# Reshaping a nanobody against a MerR family regulator

The starting design is a 126-residue nanobody, modelled with its CDR2 loop against a strand and neighboring helices of the target, a MerR family transcriptional regulator from Polaribacter. Everything said here about structures and binding comes from computation, not measurement.

Target: MEYNIIASPLANSTYLQNIDYLEMHWSEKEVINFITKVSDIIIILKLSPETFKKWEKDKTIHKVEVLKQITLYYQIATKDVELLLFFNNLQDPNKLNEFLQ

Starting nanobody: QVQLVESGGGLVQAGGSLRLSCAASGNILLAKSMGWYRQTPGSQRELVATINLLPGVNAGNTNYVDSVKGRFTISGDNAKNTVYLQMSSLKPEDTAVYYCNLEKLPLRRSSEYDYWGQGTQVTVSS

Modelled complex:
Amino acid sequence: MEYNIIASPLANSTYLQNIDYLEMHWSEKEVINFITKVSDIIIILKLSPETFKKWEKDKTIHKVEVLKQITLYYQIATKDVELLLFFNNLQDPNKLNEFLQ
Amino acid sequence: QVQLVESGGGLVQAGGSLRLSCAASGNILLAKSMGWYRQTPGSQRELVATINLLPGVNAGNTNYVDSVKGRFTISGDNAKNTVYLQMSSLKPEDTAVYYCNLEKLPLRRSSEYDYWGQGTQVTVSS
Repeated sequence: MEYNIIASPLANSTYLQNIDYLEMHWSEKEVINFITKVSDIIIILKLSPETFKKWEKDKTIHKVEVLKQITLYYQIATKDVELLLFFNNLQDPNKLNEFLQ
Repeated sequence: QVQLVESGGGLVQAGGSLRLSCAASGNILLAKSMGWYRQTPGSQRELVATINLLPGVNAGNTNYVDSVKGRFTISGDNAKNTVYLQMSSLKPEDTAVYYCNLEKLPLRRSSEYDYWGQGTQVTVSS
């Protein structure tokens, strides 16, 4: 049975913010690369959400590098995977703790 | 290019339900959102509901106009590239042509942001 993938409001807003960031500071090719890699990761999460490593600060949260600049944080529930946040790795790492805790 | 095909409209008595479908064909990877608008003769199109799209996500963030909150639900089936509008507790004032819309990500090199379906009539009788 496949997991149902749910995006939190924060995951949705940070997804769009990172797309804007990539277009502004990198390229449209990098935007397409990001979206494609998100799609590939979601395919994995639907079937095998435990594949990616756990976050050190809260072992109930998993993380996966989408691009060098951007990491996806997510959580696994009974039949759902909740996308929590697409974190731009170049920003202040203390911001991550604020978003997730 | 993206094409949108609506279905599910028709005539229904007040208090009844309808489910509209909008199937998207083509590559929707760059879609930002899909949604439903409605229009009566002599008026501008009114937003009804939107759902934000992320690749492969089953439940994105939704938004509704106040007049339909609690009665209408937008949802998606990303395996079929389809969004639905479940309409319940229908009122005569919900009578309109309902249009499916797809908003593309506003990339700097793209000049085209929106696609529209042809519309489907919903008529709610007393």

Numbering runs sequentially along each chain. In CDR2, Asn58 and Ala59 pair with the target's strand, while Leu54 and Pro55 meet target Tyr15. In CDR1, Leu29 touches target Ile35. In CDR3, Leu105 covers target Ile19, and residues 107 to 109 lie near target Glu23 and Glu28.

Each step makes its swaps in the nanobody's parent sequence, the best design so far, and is compared with it.

## Step 1: Leu30Ile, Val57Ile, Leu105Lys

What do two isoleucines and a lysine do? The variant ranks far worse. In the parent, Leu30 grazes target Ile32 and Ile35, Val57 meets Ile5 and Ile6, and Leu105 covers Ile19. The variant cannot be placed reliably, so its contacts are unknown, though a charge beside greasy Ile19 is a plausible liability.

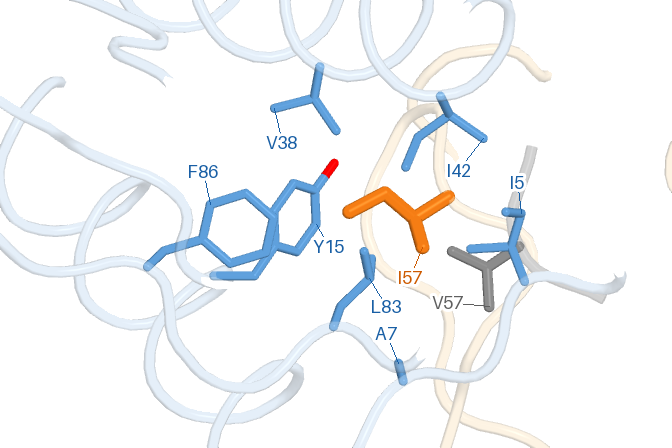
Val57Ile (old side chain gray, new orange, target residues blue), laid onto the parent's pose near target Ile5, Val38 and Ile42. Dashes in these pictures mark polar contacts in a single prediction; the text follows the consensus of the predictions, so the two can differ.

## Step 2: Leu54Gln, Pro106Asn, Leu107Asn

Can amides replace three nonpolar residues? Predicted binding is greatly reduced, and no dependable pose emerges. Leu54 normally rests against target Asn12, Tyr15 and Phe86, Pro106 brushes Glu23, and Leu107 lies along Glu23 and Glu28. Losing nonpolar surface and proline's stiffness together may be too much.

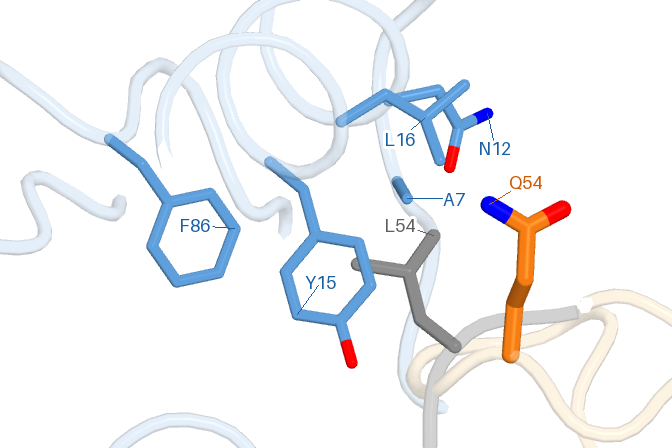
Leu54Gln beside target Asn12, Tyr15 and Phe86.

## Step 3: Leu29Tyr, Asn52Ser, Pro106Lys

How does one polar swap in each loop fare? The design ranks worse. Tyr29 leaves target Ile35 for Ile32 and a hydrogen bond to Thr36. Ser52 turns a contact with target Asn12 into a hydrogen bond, and Lys106, like proline, only skims Glu23. Exposed hydrogen bonds compete with water and may not repay the lost Ile35 contact.

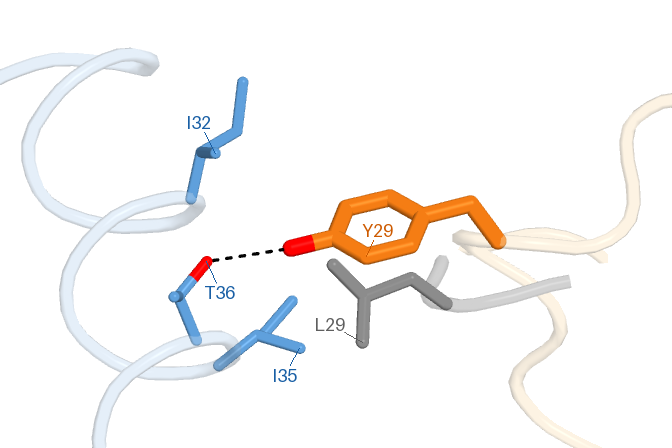
Leu29Tyr with target Ile32, Ile35 and Thr36.

## Step 4: Leu54Phe, Asn58Pro

What follows from two rings in CDR2? Predicted binding is essentially unchanged, and the parent stays. Phe54 keeps leucine's partners and adds target Ala7 and Leu83. Proline, lacking a backbone NH, gives up Asn58's hydrogen bonds to target Ile5, and Val57 also leaves the strand. Gain and loss may cancel.

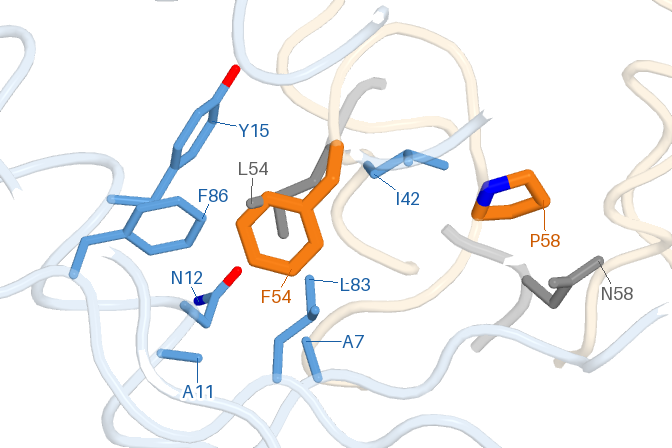
Leu54Phe and Asn58Pro, with target Ala7, Tyr15, Leu83 and Phe86.

## Step 5: Asn58Tyr, Ala59Ile

What if the strand-pairing residues grow? The variant ranks better and becomes the parent sequence. Both positions surrender their hydrogen bonds to the target strand: Ile59 instead lies against Ile5, and Tyr58 makes a backbone hydrogen bond to Lys46. Val57 moves to target Ile42, while Pro55 gains Ile35 and a backbone bond to Ser39. This closer fit to the helix may explain the gain, which belongs to the pair.

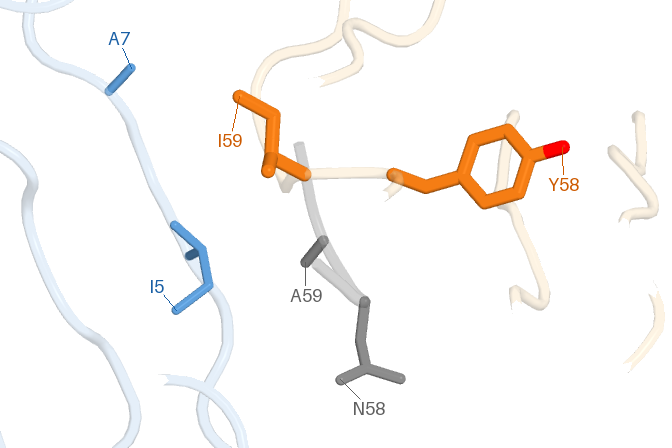
Ala59Ile and Asn58Tyr near target Ile5 and Ala7, with the old binder laid onto the new pose.

## Step 6: Pro106Ile, Leu107Glu, Arg108Leu

Does CDR3 accept a shift toward negative charge? It is strongly disfavored by the calculation. The parent's Arg108 forms a salt bridge with target Asp20 and a backbone hydrogen bond to Glu23, and Leu108 keeps neither. Glu107 loses its hold on Glu23, and Ile106 merely brushes target Val31. This acidic patch probably repels the added glutamate.

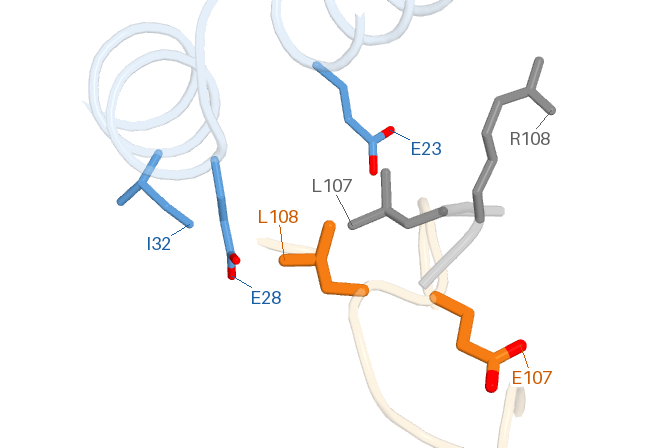
Arg108Leu and Leu107Glu near target Glu23 and Glu28, with the old binder laid onto the new pose.

## Step 7: Leu29Ile, Leu107Trp, Arg108Gly

What comes of a large ring beside a glycine, with isoleucine in CDR1? Predicted binding is reduced. Ile29 retains target Ile35, and Trp107 spreads beyond Glu23 to Ile19, Glu28, Val31 and Ile32. Gly108, however, makes no lasting contact, suggesting that broader packing cannot replace the arginine.

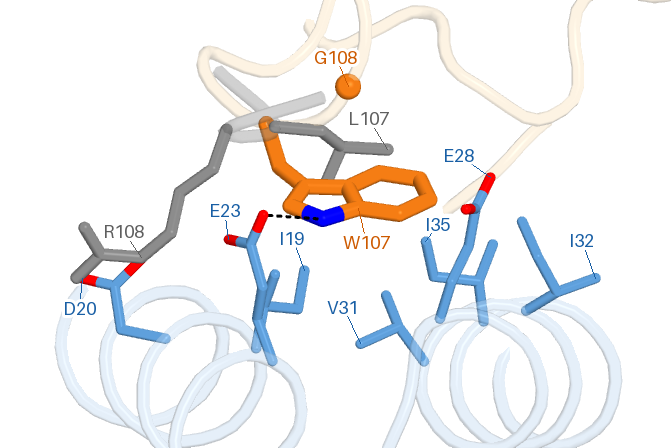
Leu107Trp and Arg108Gly with target Ile19, Asp20, Glu23 and Ile32.

## Step 8: Pro55Leu, Val57Met, Leu107His

How do longer CDR2 side chains and a histidine sit? The design ranks far worse, and its pose shifts. Leu55 keeps proline's neighbors but loses the backbone bond to target Ser39. Met57 and His107 only graze the target, where their predecessors sat against Ile42 and Glu23. Gly60 and Asn61 lose their hydrogen bonds to the target strand, perhaps because the added bulk displaces the loop.

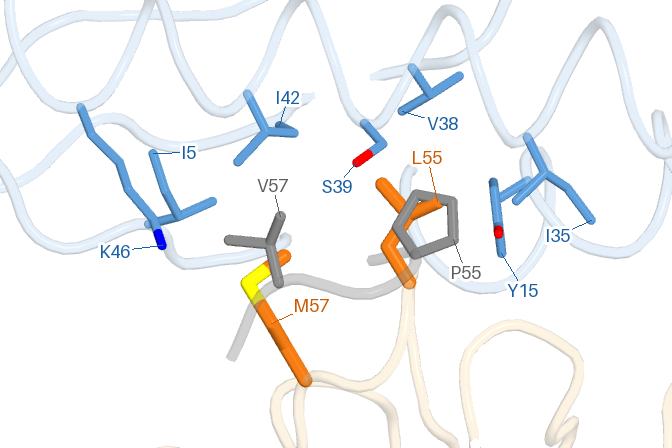
Pro55Leu and Val57Met with target Tyr15, Ser39 and Ile42.

## Step 9: Leu29Met, Pro55Ala, Leu105Ile

What do three modest nonpolar swaps bring? Predicted binding is greatly improved, and all three pass into the parent sequence. Ala55 keeps the bond to target Ser39 and adds a backbone hydrogen bond to Tyr15, plausibly through the NH that proline lacks. Ile105 reaches target Leu16 as well as Ile19, while Met29 stays on Ile35. Leu54 gains target Val38 and Ile42, though CDR2 loses its hold on Lys46. No single swap can claim the gain.

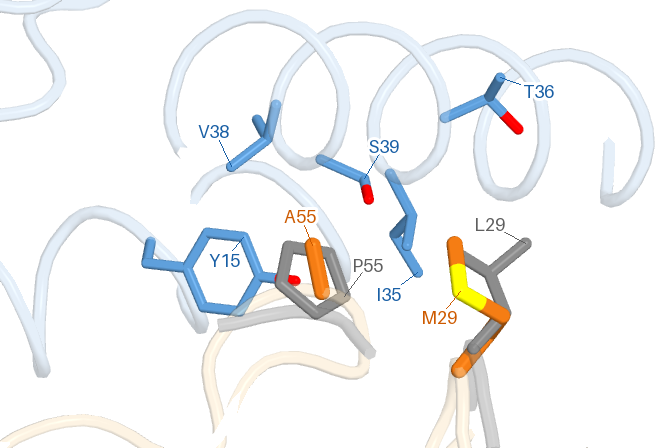
Pro55Ala and Leu29Met with target Tyr15, Ile35 and Ser39.

## Step 10: Leu54Phe, Leu107Val, Arg109Gly

How does phenylalanine fare with a trimmed CDR3? The combination ranks worse. Phe54 trades target Val38 for Ala7, Asn12, Leu83 and Phe86, and Val107 stays on Glu23. Gly109 loses the backbone bond to Glu23, and Arg108's salt bridge to Asp20 disappears too, so a loosened CDR3 may be responsible.

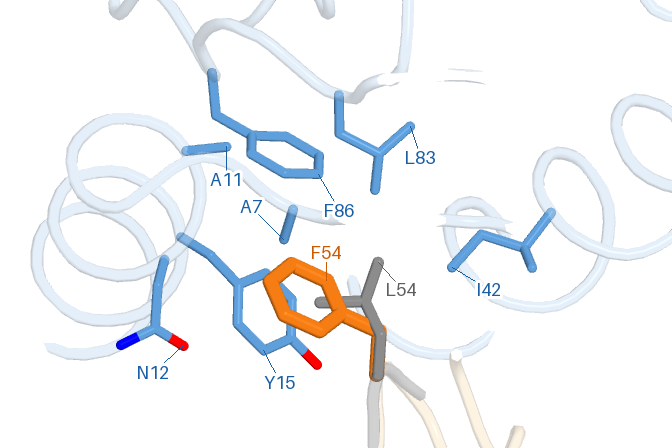
Leu54Phe among target Ala7, Tyr15, Leu83 and Phe86.

## Step 11: Tyr58Leu, Ile105Leu

Will leucine serve at both positions? The calculation disfavors it. Leu58 drops tyrosine's faint contact with target Lys46, and Leu105 holds Ile19 but loses Leu16. Leu54 also slips from target Val38 and Ile42 toward Leu83 and Phe86. Branching close to the backbone may suit position 105 better.

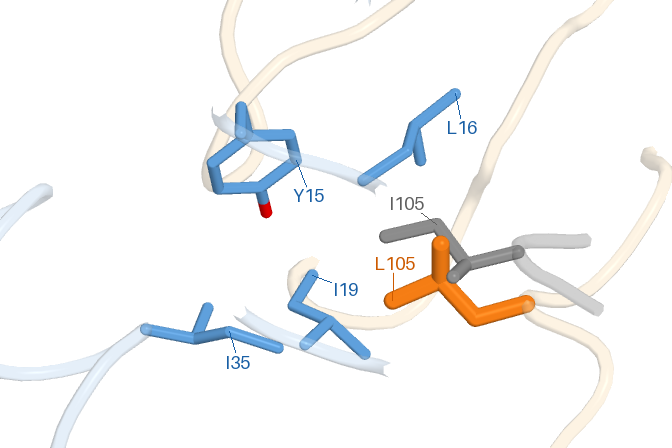
Ile105Leu beside target Leu16 and Ile19.

## Step 12: Met29Trp, Leu54Ile, Ile105Trp

What happens with two tryptophans and an isoleucine? Predicted binding is sharply reduced. Trp29 still meets target Ile35, and Trp105 still meets Leu16 and Ile19, but Ile54 keeps only Tyr15. The pose moves, breaking the bonds from Ala55 to target Ser39 and from Gly60 to Ile5. The large rings may be wedging the nanobody out of position.

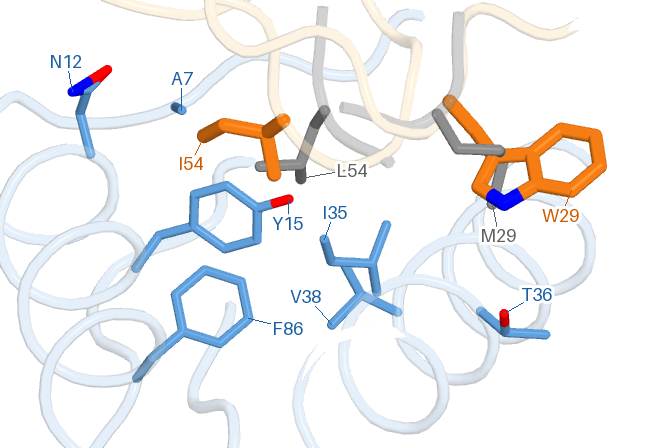
Leu54Ile and Met29Trp with target Tyr15, Ile35 and Val38.

## Step 13: Ile59Leu, Leu107Ser

Do an isomer and a small hydroxyl matter? The variant ranks about level, so the parent stands. Leu59 lies against target Ile5 as isoleucine does. Ser107 replaces packing against target Glu23 with a hydrogen bond, perhaps offsetting the one Arg109 loses there.

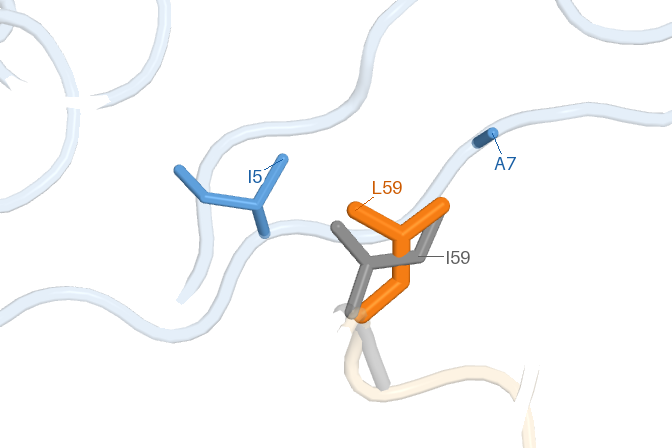
Ile59Leu near target Ile5 and Ala7.

## Step 14: Leu30Asn, Leu54Phe

What if phenylalanine accompanies a more polar CDR1? This pair ranks worse. Asn30 abandons target Ile32 and just brushes Ile35. Phe54 again extends toward target Leu83 and Phe86 at the expense of Val38, and Arg109 loses its bond to Glu23. A wider reach at 54 evidently does not guarantee a better rank.

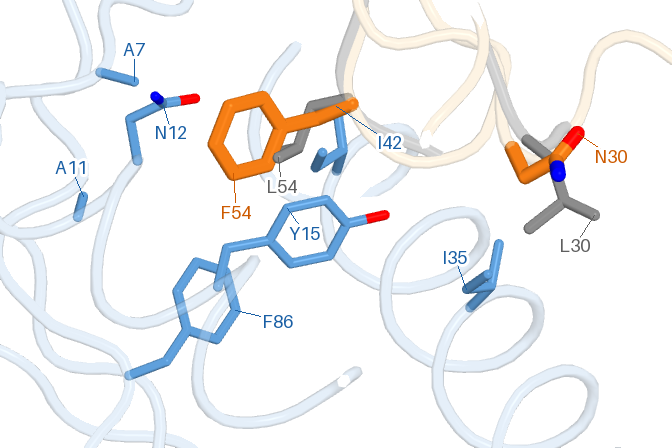
Leu54Phe and Leu30Asn with target Tyr15, Ile35 and Phe86.

## Step 15: Leu30Ile, Tyr58Phe

What do two conservative swaps change? Predicted binding is about the same, and neither is kept. Ile30 loses target Ile32, while Phe58 grazes Lys46 as tyrosine does. Ala55's bond to target Tyr15 also goes, so neither that bond nor the Ile32 contact appears indispensable.

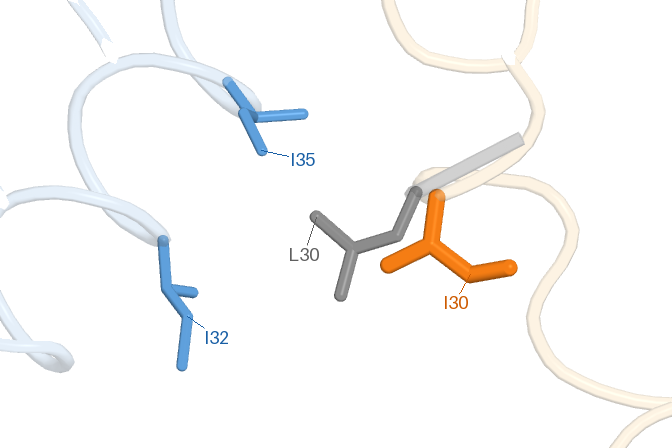
Leu30Ile near target Ile32 and Ile35.

## Step 16: Asn52Val, Leu54Thr, Ile105Val

How do three small, beta-branched residues perform? The ranking is practically unchanged, and the parent remains. Val52 skims target Asn12 as asparagine does, Thr54 keeps Tyr15 and Ile42 without Val38, and Val105 preserves both Leu16 and Ile19. Smaller side chains seem sufficient to hold most of these contacts.

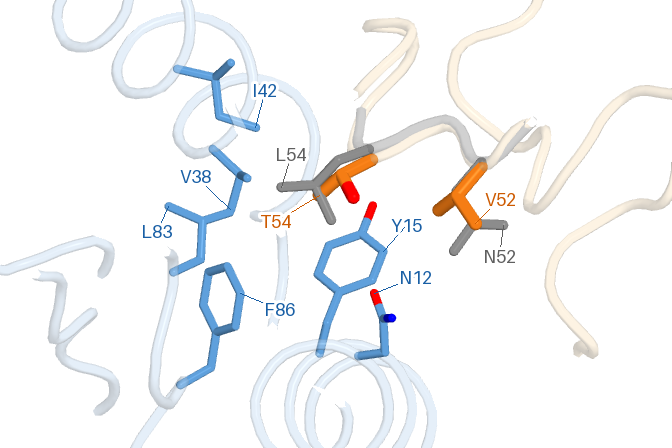
Leu54Thr and Asn52Val with target Asn12, Tyr15 and Ile42.

## The resulting design

The best design comes from step 9 and carries Leu29Met, Pro55Ala, Asn58Tyr, Ala59Ile and Leu105Ile. It ranks far better than the start, with a confidently predicted interface.

Final nanobody: QVQLVESGGGLVQAGGSLRLSCAASGNIMLAKSMGWYRQTPGSQRELVATINLLAGVYIGNTNYVDSVKGRFTISGDNAKNTVYLQMSSLKPEDTAVYYCNLEKIPLRRSSEYDYWGQGTQVTVSS

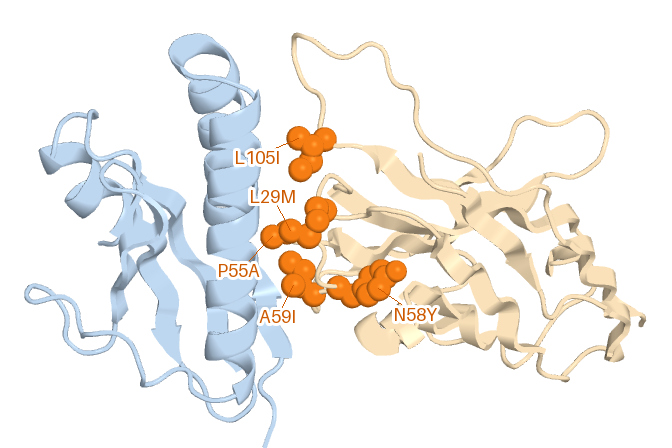
The whole final complex, with the target pale blue, the binder pale orange and side chains that differ from the start as orange spheres.

## What this target wants

Because swaps come in groups, preferences at single positions are inferences. The predictions favor compact side chains against the target's helices: alanine at nanobody position 55 beside target Tyr15 and Ser39, leucine or threonine at 54, and valine at 57 against Ile42. They favor isoleucine or valine at 105, spanning target Leu16 and Ile19, and methionine at 29 on Ile35.

At the target strand, they favor isoleucine or leucine at 59 against Ile5, with Gly60 and Asn61 hydrogen bonding to the backbone. Tyrosine or phenylalanine serves at 58. At the acidic patch, they favor keeping Arg108 for target Asp20 and Glu23, with Arg109 alongside and leucine or serine at 107.

The calculation disfavors combinations that remove those arginines, put glutamate at 107 or lysine at 105, or add bulk at 29, 55, 57 or 105. Added contacts alone are a poor guide to predicted binding.